# Editing a nanobody against the RNA-binding protein KhpA

Target, KhpA from unclassified Candidatus Gracilibacteria (possibly a single domain): MNEIQFLDYIVKSIVTNKDAVKIERKEDELGVLLTLSLDKADMGTIIGKGGNTINSIRTLVRIFGLQIDKKINIKVLD

Starting nanobody: EVQLQASGGGFVQPGGSLRLSCAASGATSSVVLAGWFRQAPGKEREFVSAIGPGLDDRHYYADSVKGRFTISRDNSKNTVYLQMNSLRAEDTATYYCAWLIKNPGRTLYLYWGQGTQVTVSS

Co-folded model of the target and the binder:
Amino acid sequence: MNEIQFLDYIVKSIVTNKDAVKIERKEDELGVLLTLSLDKADMGTIIGKGGNTINSIRTLVRIFGLQIDKKINIKVLD
Amino acid sequence: EVQLQASGGGFVQPGGSLRLSCAASGATSSVVLAGWFRQAPGKEREFVSAIGPGLDDRHYYADSVKGRFTISRDNSKNTVYLQMNSLRAEDTATYYCAWLIKNPGRTLYLYWGQGTQVTVSS
């Protein structure tokens, strides 16, 4: 299991339009960037009240990344 | 409010087994993911295992524990288990459970239990 599959699972558990979820991965010497694209109607859902949802997702994915010695950052495209 | 109680840690010889439990109490609307993480002294907390919701029973394991650890869930008790077999000295850590829960209004919140100590004596 990799970080793309992990993030994909979490996001698809809460969004309405699962088919619009796209995750793009770039890796360099400093770490991994996961760029998350989704339906604009799901943006509020992913961010959550006060950013709580996206922060919870970032925390889990960051800790997941440590098992593979990667710093993982998530960028949400609007 | 959700509270998690982790238990089942202890001292064990290399090659031994332990079973950890993590019971959730309070209002839980919809569990997205429940899992186990561990932290050895001087190290960052690392992923061990996670289990998805419902009948899918998607199981995730860190490579270092695959084949030795088994995660499971008892929905009637709101409890997640980690069966740890063939324990090694490097498995020594404080083990934390975490639940990612979708509350009303589709807000995800990450809840952590207090740790339970696992010590594998060499």

The site is largely helical. Target F6, Y9 and S13 meet the binder's CDR1, I14 and the stretch from N52 to L60 meet CDR3, and I63, F64 and Q67 meet the framework. Residues are numbered sequentially along each chain, not by an antibody scheme. All structures and binding changes here are computed, not measured.

## Round 1

Together, D56→G, R58→V and T107→E are predicted to strengthen binding. Binder V58 lies against target Y9 as the arginine did, position 56 stays free of the target, and E107 only brushes it. New hydrogen bonds run from the binder's P53 and L108 backbones to target Y9 and N52, suggesting that the loops settle better. All three edits are kept.

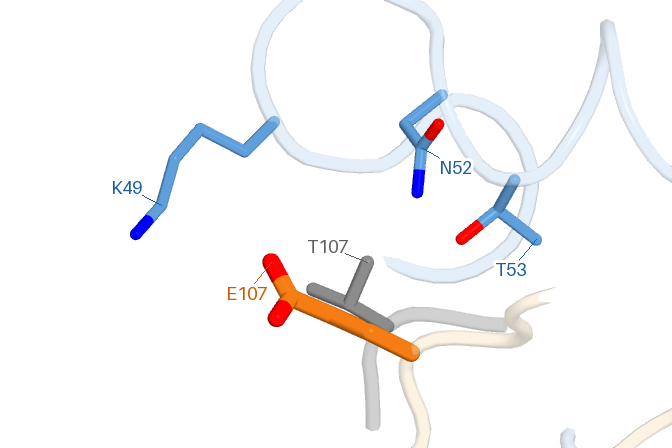
T107→E near target K49, N52 and T53, with the old side chain gray, the new one orange and target residues blue. Throughout, dashed lines are the polar contacts of just the one model drawn; the description keeps to bonds found in a majority of the models.

## Round 2

With V32→A, V58→I and L108→M, predicted affinity is lower than for the best design so far. In CDR1, the smaller A32 gives up valine's close fit against target Y9 and S13. In CDR3, M108 loses target I57 and the backbone bond to N52, while I58 still meets Y9. Poorer hydrophobic filling may be responsible.

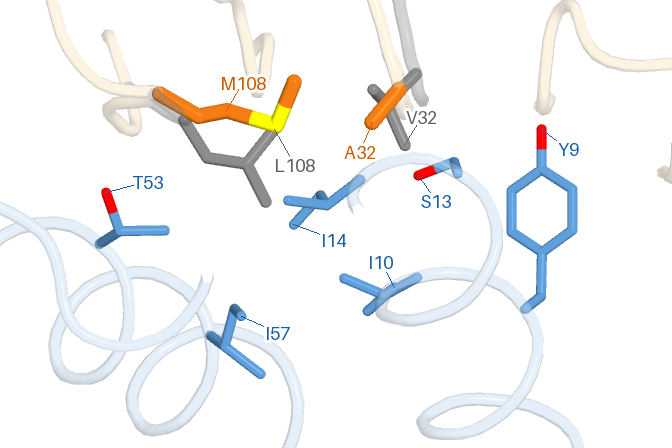
L108→M and V32→A with target Y9, S13, I14, T53 and I57.

## Round 3

V32→T, L108→F and Y109→N are predicted to weaken binding greatly. Binder T32 loses target Y9, F108 loses I57, and N109 only grazes N52. Neither methionine nor phenylalanine reproduces leucine's contacts at 108, so its branched shape may suit this spot.

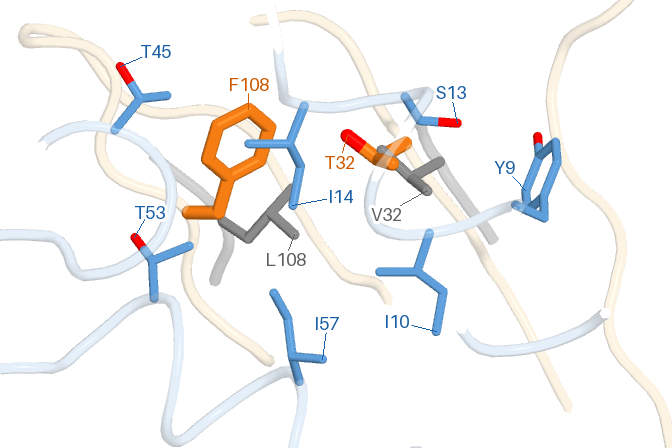
L108→F and V32→T with target Y9, S13, I14, T53 and I57.

## Round 4

P53→F, R106→Q and Y109→Q leave predicted affinity about the same, and are not kept. Binder F53 preserves the backbone bond to target Y9. Q106 still hydrogen-bonds to target T45 but releases I14 and T16, and Q109 leaves N52. Either those contacts matter little, or new backbone bonds to target Y9 and S56 compensate.

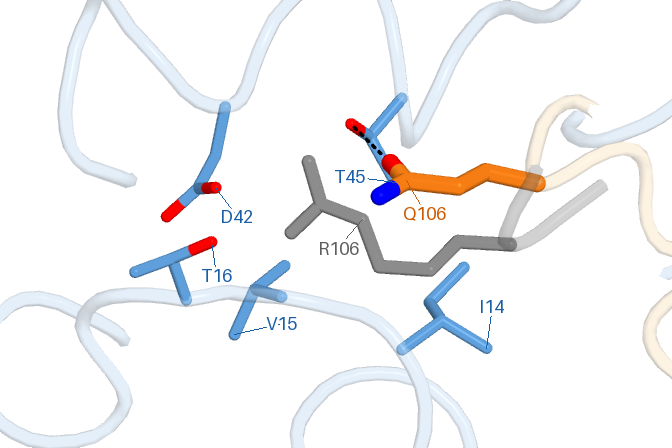
R106→Q with target I14, T16 and T45.

## Round 5

Predicted affinity falls sharply with L100→Y, R106→Y and Y109→R. The model cannot place this variant reliably, so its contacts are unknown. Binder L100 had rested against target I10 and L60, where a bulky tyrosine may not fit, though the other CDR3 edits could contribute.

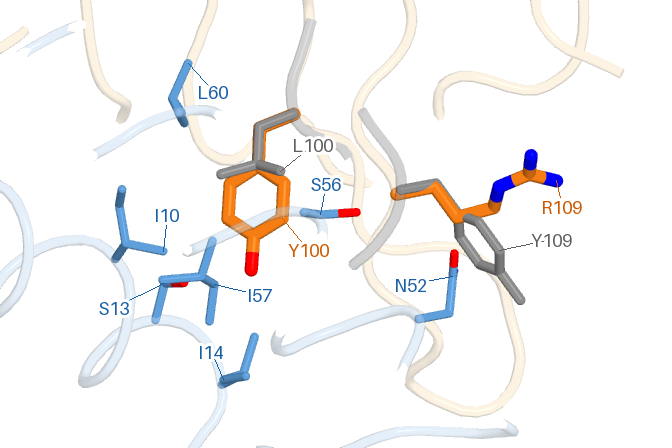
L100→Y and Y109→R, laid onto the earlier design's pose, with target I10, N52, S56 and L60.

## Round 6

The CDR2 edits P53→V, G54→A and D57→E are predicted to strengthen binding. The backbones of binder G52, A54 and L55 join position 53 in hydrogen-bonding to target Y9, while V32 and L33 let go of it. E57 makes no lasting contact. Replacing proline frees a backbone NH and may let the loop wrap the tyrosine. This becomes the best design so far.

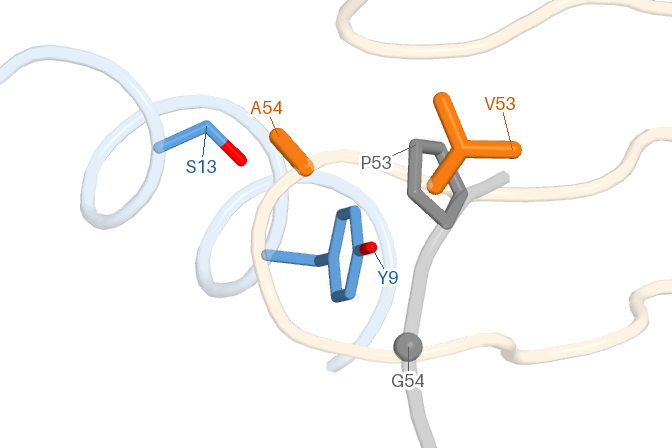
P53→V and G54→A with target Y9 and S13.

## Round 7

L55→Q, G56→W and L100→D give a much lower predicted affinity, with no dependable model of the complex. Binder L55 had covered target Y9, K12 and S13, and the G56 backbone had bonded to Y9. Tryptophan could distort that turn, and aspartate brings a charge beside hydrophobic target I10.

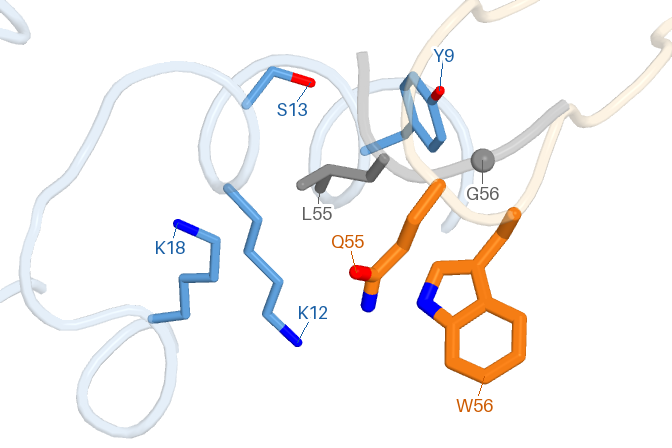
L55→Q and G56→W, laid onto the earlier design's pose, with target Y9, K12 and S13.

## Round 8

Combining V32→I, V53→P and G56→D is predicted to weaken binding severely. Binder I32 keeps target S13 and gains a backbone bond to Y9, but the backbone bonds from 52–56 to Y9 vanish. Proline lacks an NH and aspartate is less flexible than glycine, so these reversions probably undo the loop's shape.

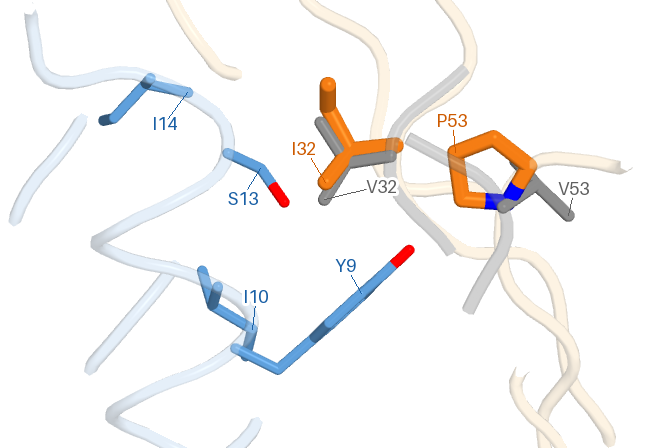
V32→I and V53→P with target Y9, S13 and I14.

## Round 9

Predicted affinity is lower after A50→L, V53→D and K102→R. Binder L50 now rests on target F6, R102 bonds to the backbone of I14, and D53 keeps its backbone bond to Y9. The gains may not offset binder G52 losing target Y9 and Y109 losing N52.

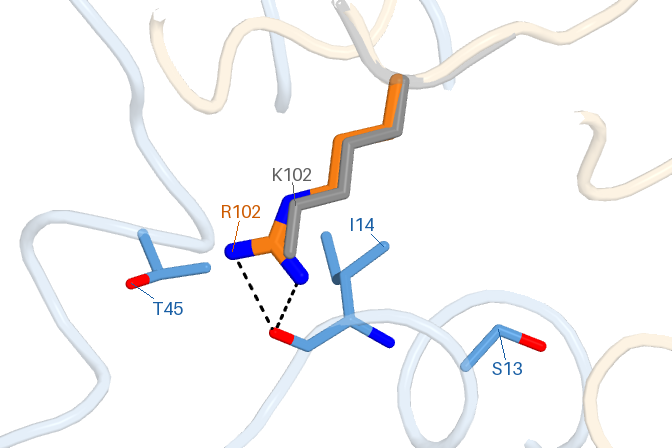
K102→R with target S13, I14 and T45.

## Round 10

L33→A and A50→G are predicted to weaken binding considerably. Binder L33 had pressed against target F6, with A50 at its edge, and neither replacement reaches the target. Shortening both probably leaves a hollow beside the aromatic ring. Binder G52 also loses its bond to target Y9.

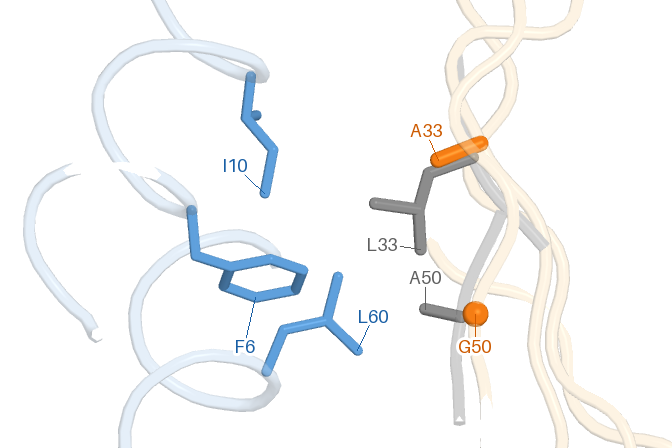
L33→A and A50→G with target F6, I10 and L60.

## Round 11

For L55→D, K102→Q and R106→H, predicted affinity is far lower. Binder Q102 and H106 retain target I14 and T45. D55, however, loses K12 and S13 and hardly reaches Y9, and its neighbors G52 and G56 lose their bonds to Y9. A short, charged side chain seems a poor substitute for leucine's nonpolar cover.

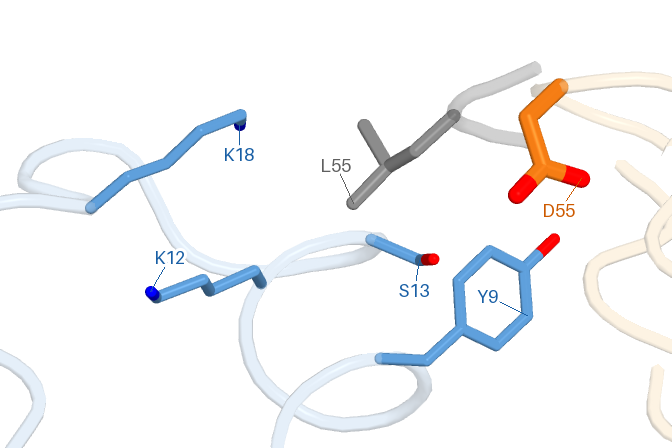
L55→D with target Y9, K12 and S13.

## Round 12

V32→T, L33→V and K102→Y are predicted to weaken binding. The binder's new residues keep target S13, F6 and I14 respectively, and V33 adds Y9. The contacts do not explain the decline.

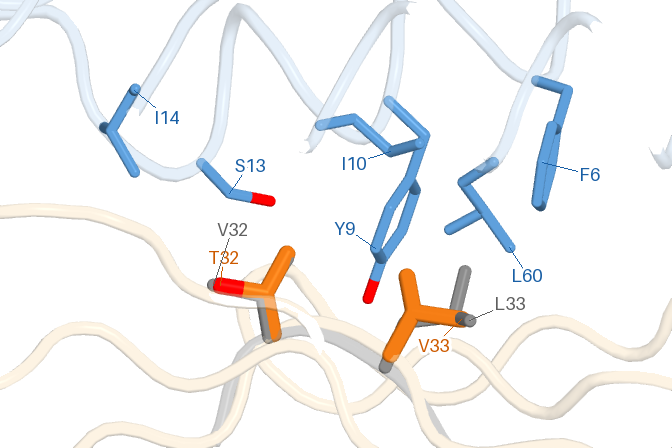
V32→T and L33→V with target F6, Y9 and S13.

## Round 13

A54→S, E107→Q and Y109→H make little difference to predicted affinity, so the best design so far stands. Binder S54 adds a hydrogen bond to target S13. Q107 trades a bond to the target's K49 backbone for one to N52, which H109 releases. These polar exchanges may roughly cancel.

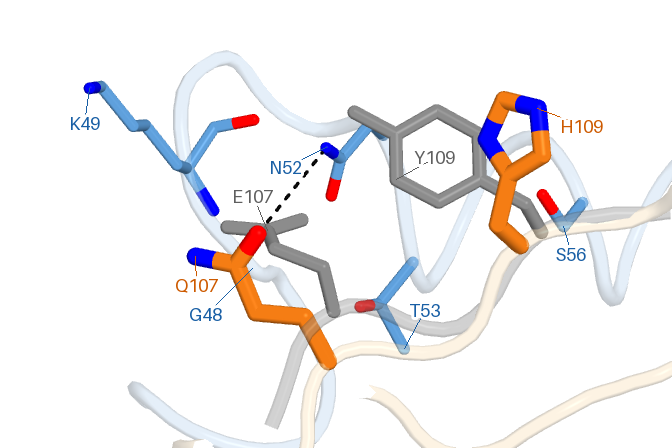
E107→Q and Y109→H with target K49, N52 and S56.

## Round 14

With T28→I and Y109→P, predicted affinity is higher, and both edits are carried forward. Binder I28 stays clear of the target, and P109 gives up tyrosine's hydrogen bond to target N52. Binder R106 gains contact with target G44 and a backbone-to-backbone bond with K49, which E107 leaves. Proline may hold CDR3 in a favorable shape, though its effect is not separated from that of I28.

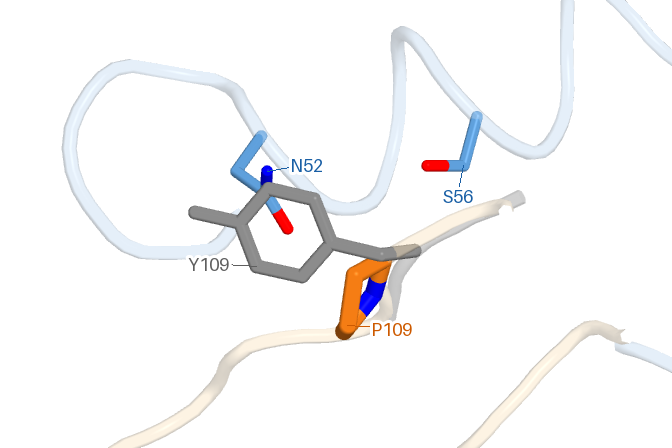
Y109→P with target N52 and S56.

## Round 15

E57→D, V58→R and P109→H are predicted to weaken binding. In CDR2, position 57 remains out of contact and R58 still meets target Y9. In CDR3, R106 loses target G44 and its backbone bonds to K49 and T53, consistent with proline having shaped the loop.

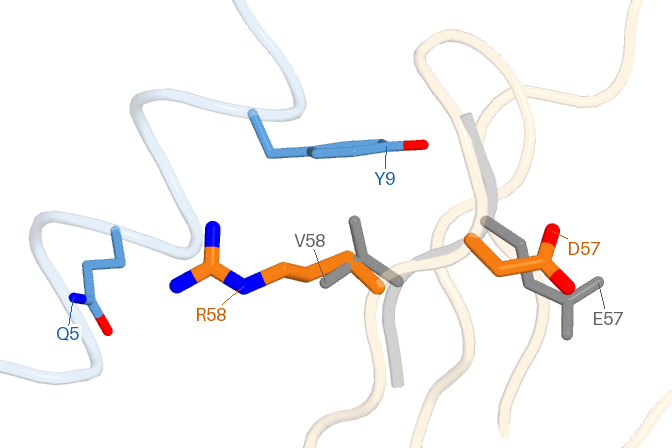
V58→R and E57→D with target Q5 and Y9.

## Round 16

Predicted affinity drops steeply with A54→T, L100→M and L110→T. Binder T54 adds target S13, and M100 extends to S56 and I57. The smaller, polar T110 loses leucine's hold on target T59 and L60, and CDR3 backbone bonds to K49 and T53 disappear. The added contacts apparently cannot repay a loosened CDR3.

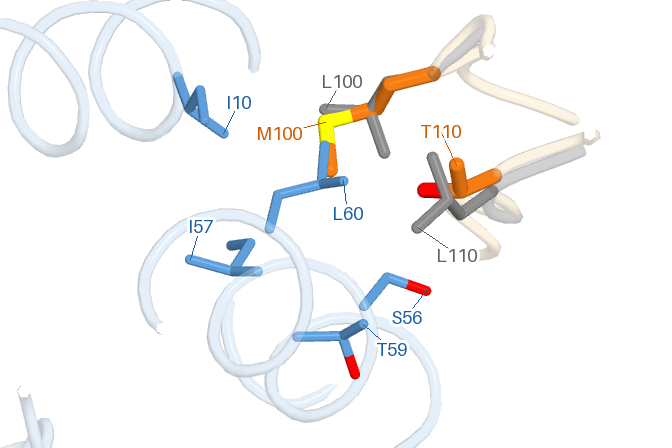
L100→M and L110→T with target I10, S56, I57, T59 and L60.

## The final design

The best design overall comes from round 14: EVQLQASGGGFVQPGGSLRLSCAASGAISSVVLAGWFRQAPGKEREFVSAIGVALGEVHYYADSVKGRFTISRDNSKNTVYLQMNSLRAEDTATYYCAWLIKNPGRELPLYWGQGTQVTVSS

It carries T28→I, P53→V, G54→A, D56→G, D57→E, R58→V, T107→E and Y109→P. Its predicted affinity is far higher than the starting design's, and its interface is modelled with confidence.

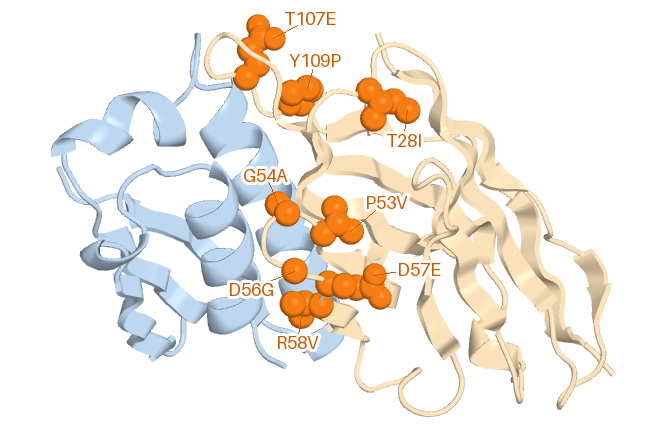
The final complex, with the target pale blue, the binder pale orange and side chains that differ from the start as orange spheres.

## What this target wants

The predictions favor a CDR2 whose backbone, from G52 to G56, hydrogen-bonds to target Y9, with nonpolar L55 and V58 against that residue. In CDR3 they favor leucines: L100 on target I10 and L60, L108 on I14, T53 and I57, and L110 on T59 and L60. Proline at 109 appears to support the loop's backbone bonds.

Binder V32, L33 and K102 cover target S13, F6 and I14, and every variant replacing one of them is predicted to bind less well. Framework F37, F47 and W112 supply aromatic contacts around target I63, but were never varied.

Because edits came in groups, single-position preferences remain inferences. The predictions disfavor proline at binder position 53, polar side chains at 55 and 110, anything larger than glycine at 56, shrinking 33 and 50 together, and replacing leucine at 100 or 108.